# Side-chain swaps in a minibinder against a bacterial 4,5-dioxygenase

The target was a bacterial 4,5-dioxygenase, possibly a single domain of the enzyme. Its site combined a largely hydrophobic C-terminal helix and tail with an arginine-rich loop.

Target sequence: MQEFLVVLPQTTAEYHAHVYFDPATRPAAAWLREELERRFPVRMGRWREQPVGPHSKPMYQVAFGPELFGQVVPFLMLNRQGLDILIHPESGLGHADDHAVRCAWLGDKLPLDIAFLERIDAGELPA

Starting 65-residue minibinder: SAAVEAAARRIFKQIAKQPYSEEQLERLVDETLAEYGITDPADQAEVRRLGRRGREVMRYLFDPR

Predicted starting complex, target first:
């Protein structure tokens, strides 16, 4: 008994891109960060120089509205400088699936701590 | 106590859905304490601490504005 159900994109108010780097590629990540901020009204997250939350490498988050999707995403595609980038909606339907299922990767798909996100989705309070 | 844990879990489920400011969090905590009948000052303080901790954890997903 399988039924495919539609989720319309209009319910997504924000998208996140995560730009991953390491010490060798941090200069490329810094360049891309500056270019994004200069060109688009994104909300730029902090430099995360160590793995945090579900992320297995240093990264920064770029948050942007759906109206910018068609500008920001092609810019990232054309200017990624070899960096790996995760793009996902903040769908409201669950953080784990937003990162593992309802997502797109530019470059290599990196491992993420999906179990951490499953705990958040289940309402498990951190110690 | 079971009431403290239940209240904290309810708060965390709400703040995991969307970003909450400190003011919005404190309002949610006040409402939840009232809903669960938590009047002991030590228990109230623990719920507030857990709420603030939960908000800090969510910054890994929403990041500061």
């Amino acid at each position: 008994m399988q039924e495919f159900l539609v989720v319309l994109p209009q319910t997504t108010a924000e998208y996140h891109a995560h730009v991953y780097f390491d010490p060798a590629t941090r200069p490329a990540a810094a360049w891309l960060r500056e270019e994004l901020e200069r060109r688009f009204p994104v909300r730029m997250g902090r430099w995360r120089e160590q793995p945090v939350g579900p992320h297995s490498k240093p990264m920064y988050q770029v948050a942007f509205g759906p109206e910018l999707f068609g500008q920001v995403v092609p810019f990232l595609m054309l200017n990624r400088q070899g960096l790996d980038i995760l793009i996902h909606p903040e769908s409201g339907l669950g953080h784990a699936d937003d990162h593992a299922v309802r997502c797109a990767w530019l470059g290599d798909k990196l491992p993420l701590d999906i179990a951490f996100l499953e705990r958040i989705d289940a309402g498990e309070l951190p110690a | 106590s079971a009431a403290v844990e239940a209240a904290a879990r309810r708060i965390f489920k709400q703040i995991a859905k969307q970003p909450y400011s400190e003011e919005q969090l404190e309002r949610l905590v006040d409402e939840t304490l009232a809903e669960y009948g938590i009047t002991d000052p030590a228990d109230q303080a623990e719920v507030r601490r857990l709420g603030r901790r939960g908000r800090e954890v969510m910054r890994y997903l929403f990041d500061p504005r």

All structures and binding effects described here were inferred by computation, not observed. Each variant carried two binder swaps and was compared with the running best, initially the starting design.

## 1. F12Y and V57Y

Binder Phe12, in helix 1, lay against target Ile120 and Gly123 through Pro126; Val57, in helix 3, met target Phe116 and Pro126. Predicted binding was reduced. No reliable pose emerged, but the added hydroxyls may have suited this greasy surface poorly.

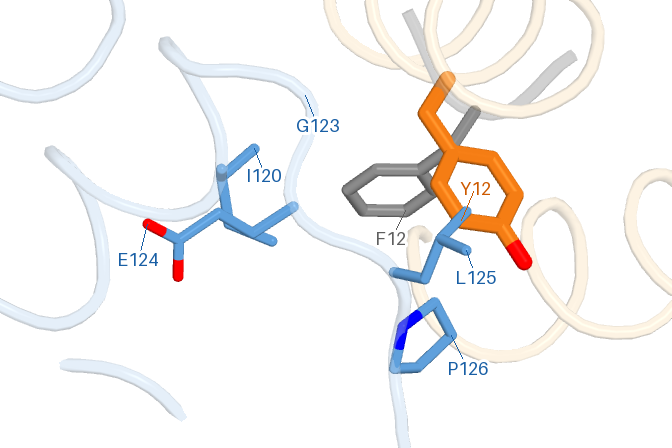
F12Y near target Ile120 and Leu125, with the old side chain gray, the new orange and target residues blue. Dashes in these pictures mark polar contacts in a single prediction; the discussion ignores those that don't recur across predictions.

## 2. A8F and L50Y

Binder Ala8 and Leu50 only grazed target Leu125. The swaps left predicted binding essentially unchanged. Tyr50 settled against that leucine while Phe8 found no lasting partner, and contacts lost from helix 1 may have offset the gain.

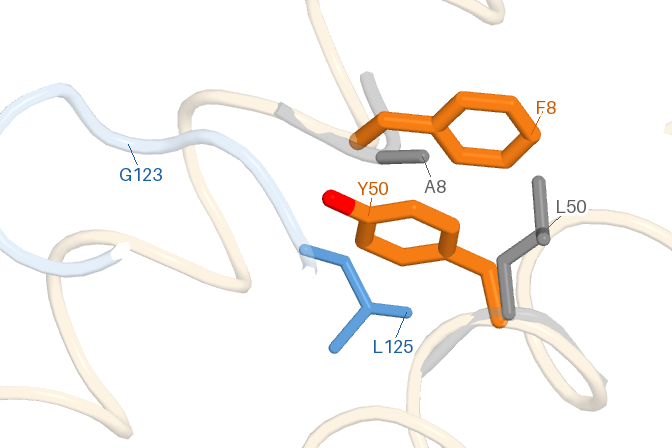
L50Y and A8F with target Gly123 and Leu125.

## 3. F12P and F62M

Binder Phe12 covered the target's tail, and Phe62 touched target Glu90 and His95. The calculation disfavored the pair and left the pose uncertain. Proline probably disturbed helix 1, although losing either ring could have contributed.

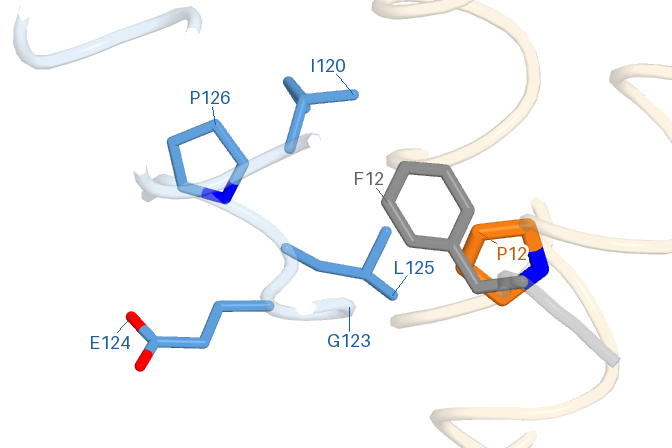
F12P beside target Ile120 and Gly123 through Pro126.

## 4. K13I and L61D

Binder Lys13 touched target Gly123, while Leu61 nestled among target Pro54, His95, Leu117 and Ile120. These swaps were predicted to diminish binding. The binder could not be placed reliably; burying aspartate's charge among hydrophobic neighbors was a plausible cause.

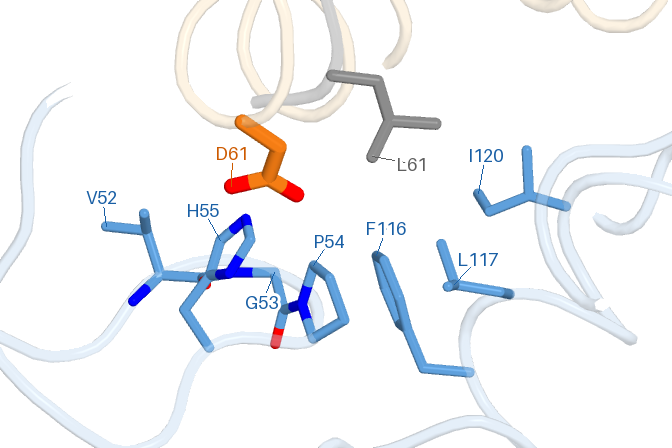
L61D among target Pro54, Leu117 and Ile120.

## 5. V57F and M58F

Binder Val57 contacted target Phe116 and Pro126, and Met58 rested on target Ile120. Predicted binding stayed about level. Phe57 reached target Ile120, Leu125 and Pro126, and Phe58 kept methionine's partner. Packing on target Gly53 and Pro54 disappeared, suggesting an even trade.

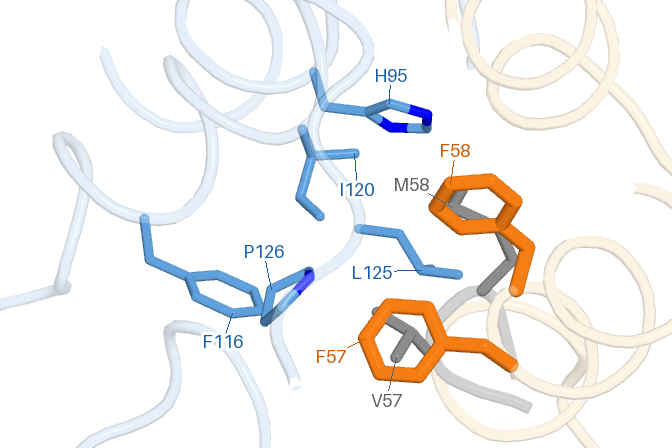
V57F and M58F with target Ile120, Leu125 and Pro126.

## 6. F12Y and V57F

Binder Phe12 and Val57 both bordered the target's tail, sharing its Pro126. Predicted binding was improved, and this variant became the running best.

In a shifted pose, Tyr12 lay on target Gly123 and Leu125, while Phe57 spanned target Ile120, Leu125 and Pro126. Variant 1 differed only by a hydroxyl at binder position 57, suggesting that this patch preferred a wholly nonpolar ring.

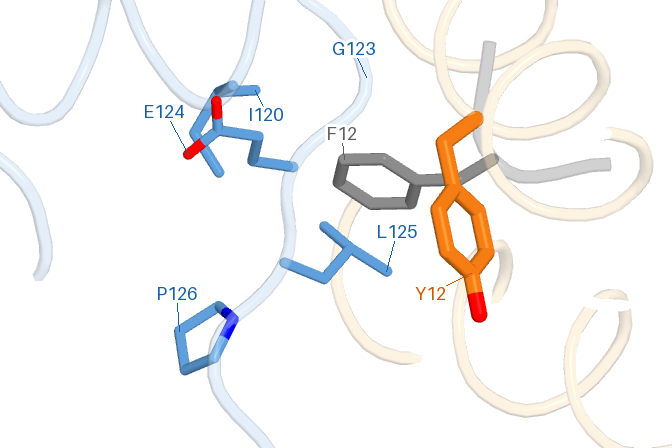
F12Y alongside target Ile120, Gly123 and Leu125.

## 7. Y12H and F62Q

Binder Tyr12 touched target Gly123 and Leu125, and Phe62 now sat against target His95, Leu117 and Ile120. The calculation strongly disfavored this variant. No dependable pose remained, perhaps because smaller, more polar side chains could not replace the hydrophobic packing.

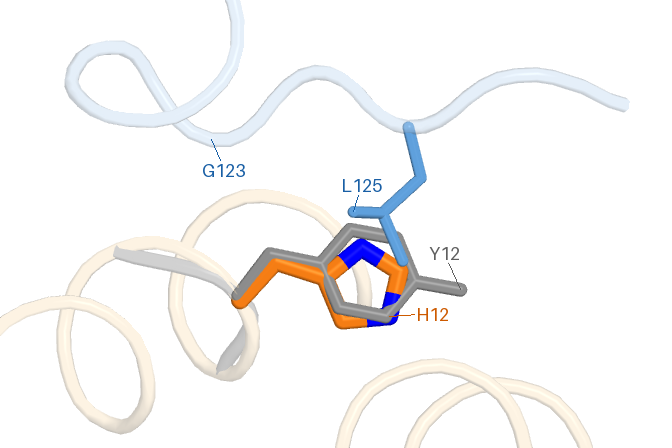
Y12H, laid onto the earlier pose, with target Gly123 and Leu125.

## 8. R9K and Y60D

Binder Arg9 contacted target Ala122 and Gly123 and formed a salt bridge with its Glu124. Binder Tyr60 leaned on target Val52 and made a backbone hydrogen bond to target Arg48. The pair was predicted to boost binding greatly and was carried forward.

Lys9 preserved the bridge, while Asp60 gained salt bridges to target Arg46 and Arg48. Placing an acid beside this positive loop was the likeliest benefit, though neither swap was tested alone.

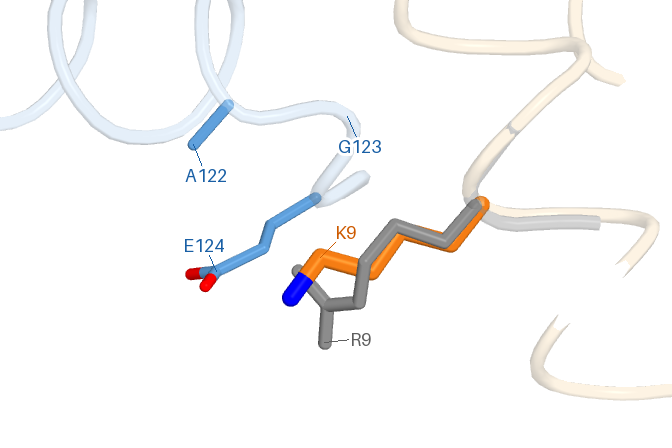
R9K beside target Ala122, Gly123 and Glu124.

## 9. P64H and R65D

Binder Pro64 touched target Gln61, Arg65 lay near the like-charged target Arg43, and both backbones hydrogen-bonded to target Arg46. Predicted binding hardly moved. Neither new residue engaged much. Binder Asp63 switched its bridge from target Arg43 to Arg46, so the loop contacts seemed merely redistributed.

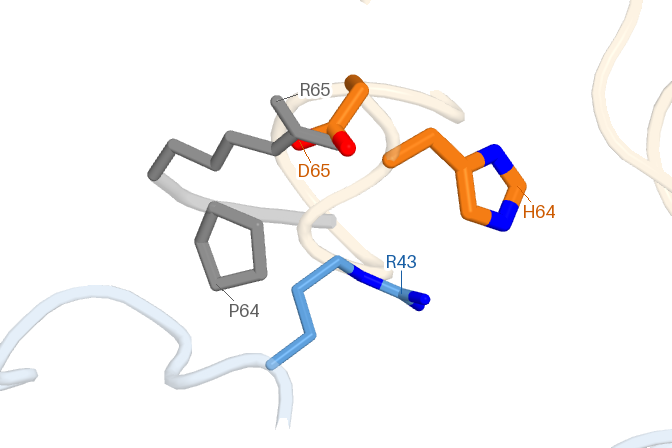
R65D and P64H near target Arg43, with the old binder laid onto the new pose.

## 10. Y12F and P64L

Binder Tyr12 met target Gly123 and Leu125; Pro64 met target Arg46 and Gln61. The calculation showed no clear preference. Phe12 added packing on target Ile120 and Glu124, while Leu64 only brushed target Arg43. Salt bridges lost by binder Lys9 and Asp60 may have canceled any gain.

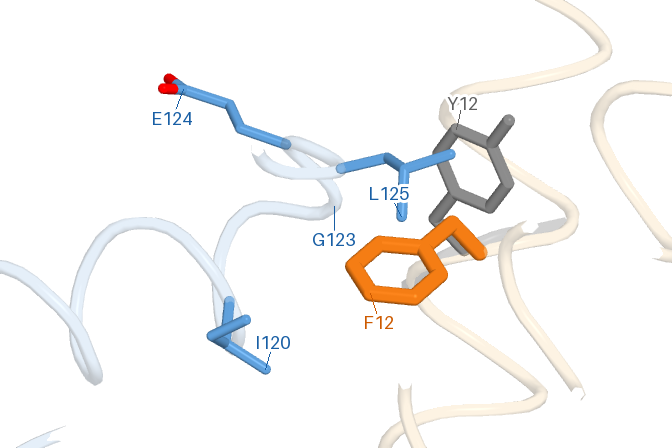
Y12F with target Ile120, Gly123, Glu124 and Leu125.

## 11. M58I and L61S

Binder Met58 and Leu61 rested on target Ile120 and Phe116, respectively. Predicted binding was sharply reduced, with no trustworthy pose. Serine probably gave up hydrophobic contact, and β-branched isoleucine may have fitted less readily than flexible methionine.

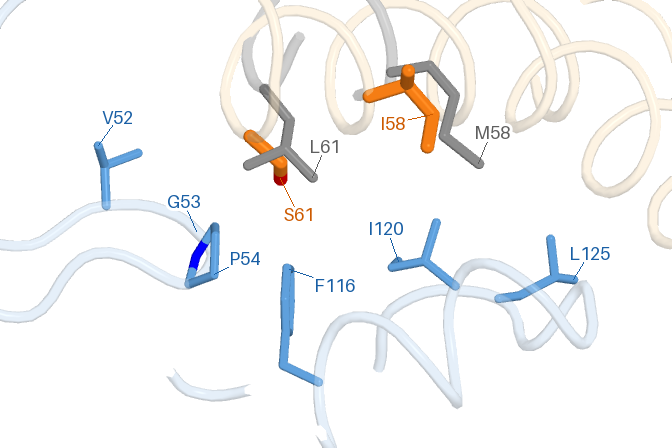
L61S and M58I near target Pro54, Phe116 and Ile120.

## 12. K9L and L61V

Binder Lys9 bridged to target Glu124, and Leu61 touched target Phe116. The swaps were predicted to diminish binding substantially. Leu9 touched target Gly123 but could form no salt bridge, while Val61 still reached target Phe116. The missing charge, or valine's shorter reach and lower helix propensity, could have been responsible.

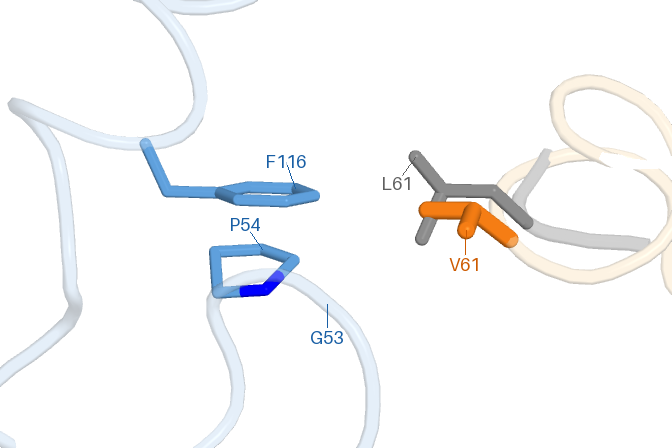
L61V with target Gly53, Pro54 and Phe116.

## 13. D63Q and P64E

Binder Asp63 paired with target Arg43, while Pro64 contacted target Gln61 and the Arg46 backbone. The calculation favored this variant, making it the running best.

Gln63 hydrogen-bonded through its backbone to target Arg43. Glu64 lay on target Gly45, bonded to the Arg46 backbone and bridged to both Arg46 and Arg48. A second acid facing these arginines plausibly explained the pair's advantage.

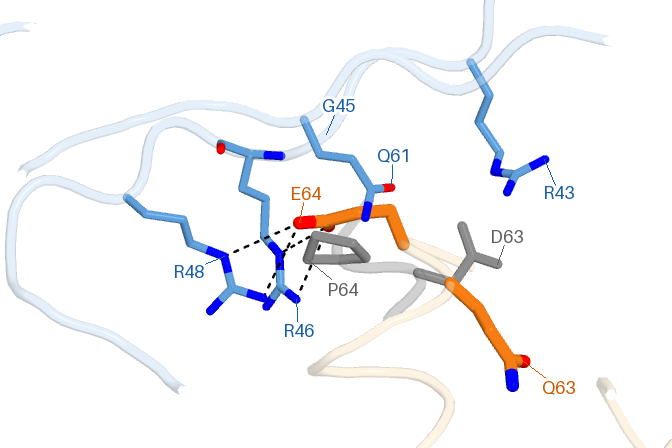
P64E and D63Q with target Arg43, Arg46 and Arg48.

## 14. A16Y and E64R

Binder Ala16 made a backbone hydrogen bond to target His95, and Glu64 bridged target Arg46 and Arg48. Predicted binding fell steeply. Tyr16 kept the bond and added contact with target Ile120, but Arg64 lost the bridges. Reversing the charge beside a positive loop was the probable cost.

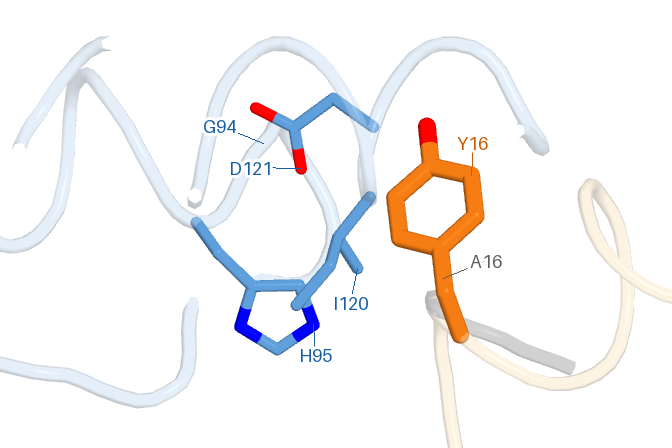
A16Y near target His95 and Ile120.

## 15. K13H and E64H

Binder Lys13 rested on target Ala122, while Glu64 held the target's arginines. Predicted binding was reduced. His13 retained lysine's contact, whereas His64 merely skimmed target Arg43 and Glu90, again suggesting that the lost acid mattered.

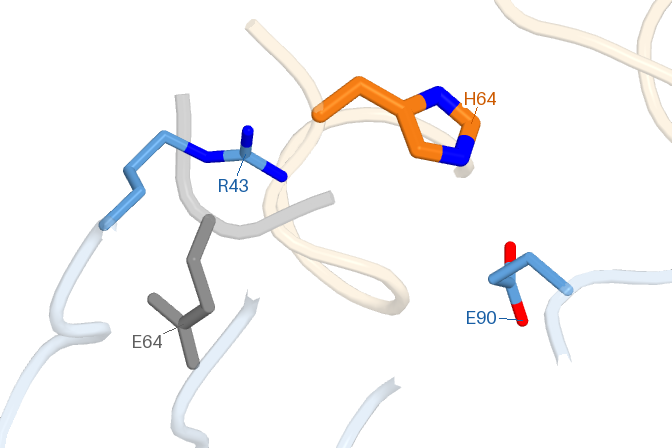
E64H near target Arg43 and Glu90, with the old binder laid onto the new pose.

## 16. K9R and Q63L

Binder Lys9 paired with target Glu124, and the Gln63 backbone bonded to target Arg43. This combination was disfavored by the calculation. Leu63 kept its bond, but Arg9 formed no bridge. Since arginine had made that bridge earlier, the contacts offered only a partial explanation.

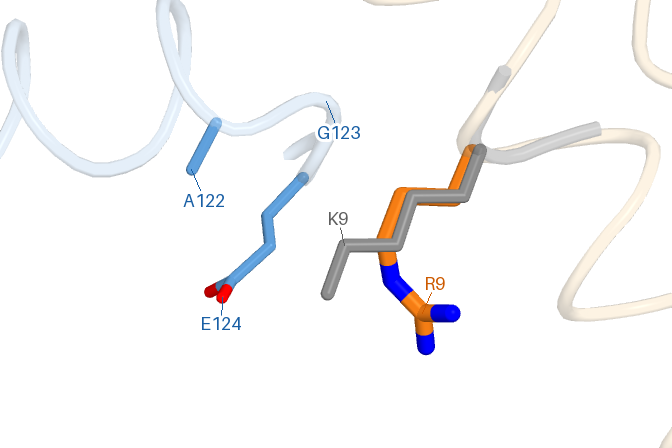
K9R with target Ala122, Gly123 and Glu124.

## 17. L61W and Q63D

Binder Leu61 touched target Phe116, and Gln63 bonded to target Arg43. Predicted binding was greatly reduced. Trp61 spread across target His95, Phe116, Leu117 and Ile120, and Asp63 bridged target Arg46 and Arg48. However, the pose shifted, costing binder Lys9 its bridge and Met58 its contact with target Ile120. The bulky indole may have displaced the binder.

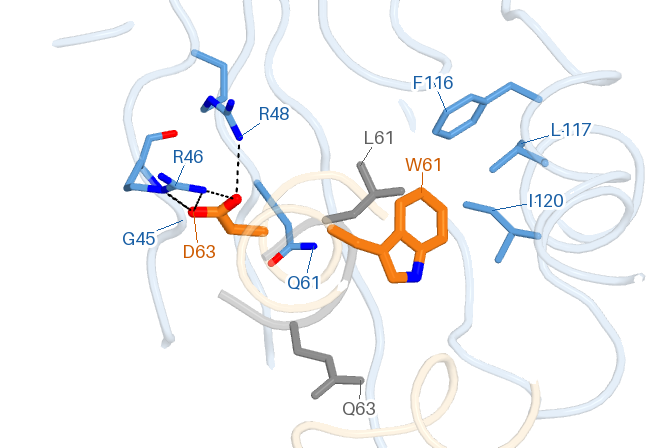
L61W and Q63D with target Arg46, Arg48, Phe116 and Ile120.

## 18. Q63D and E64W

Binder Gln63 bonded to target Arg43, and Glu64 engaged target Gly45, Arg46 and Arg48. Predicted binding was effectively unchanged. Trp64 made little contact, but Asp63 took over both salt bridges, apparently compensating for the missing glutamate.

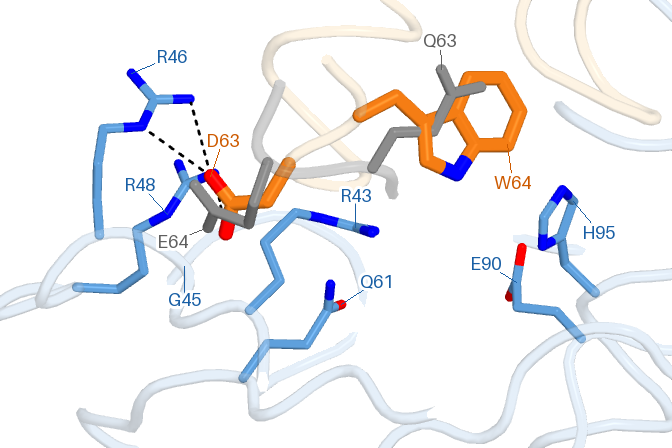
Q63D and E64W with target Arg46, Arg48, Glu90 and His95.

## 19. F57L and F62Q

Binder Phe57 covered target Ile120, Leu125 and Pro126, while Phe62 met target His95, Leu117 and Ile120. Replacing both was predicted to diminish binding severely. As in variant 7, which shared F62Q, the pose was unresolved, consistent with a need for aromatic packing here.

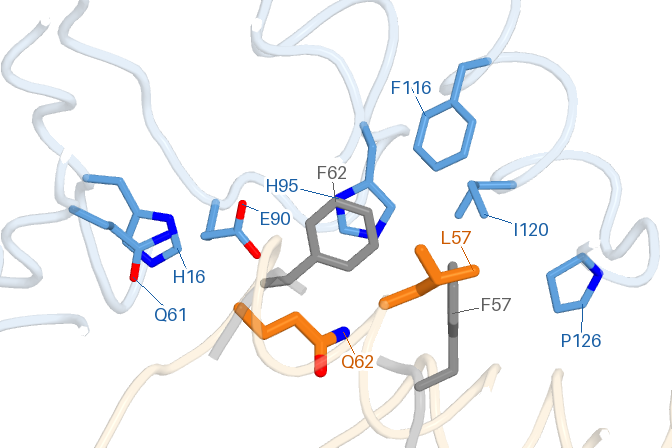
F62Q and F57L near target His95, Ile120 and Pro126.

## The resulting design

Variant 13 was the overall best, with predicted binding much improved over the start and a confidently modelled interface. It carried R9K, F12Y, V57F, Y60D, D63Q and P64E.

Final sequence: SAAVEAAAKRIYKQIAKQPYSEEQLERLVDETLAEYGITDPADQAEVRRLGRRGREFMRDLFQER

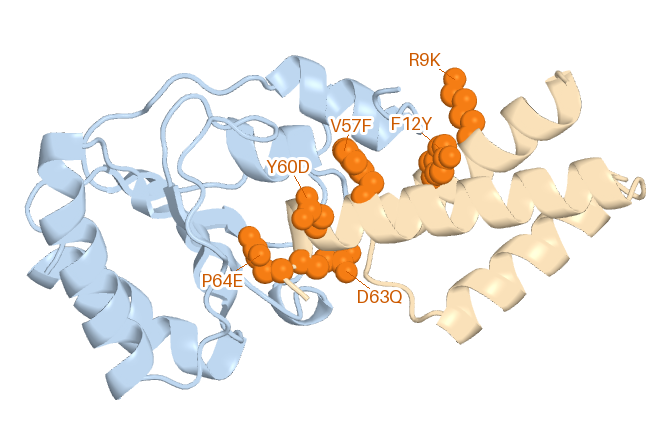
The final complex, with the target pale blue, the binder pale orange and altered side chains as orange spheres.

## What the predictions favored

The predictions favored hydrophobic packing on the target's C-terminal helix and tail, supplied by binder Phe57, Met58, Leu61 and Phe62, with tyrosine or phenylalanine at position 12. They also favored acids facing target Arg46 and Arg48: binder Asp60 and Glu64, with Asp63 able to stand in for the latter in one variant. Binder Lys9 added a salt bridge to target Glu124.

Disfavored variants placed proline or histidine at binder position 12 or tyrosine at 57, removed the ring at 62, replaced Leu61 with a smaller, charged or much larger residue, or left neither 63 nor 64 acidic. Because swaps came in pairs, most of these individual preferences remained inferences.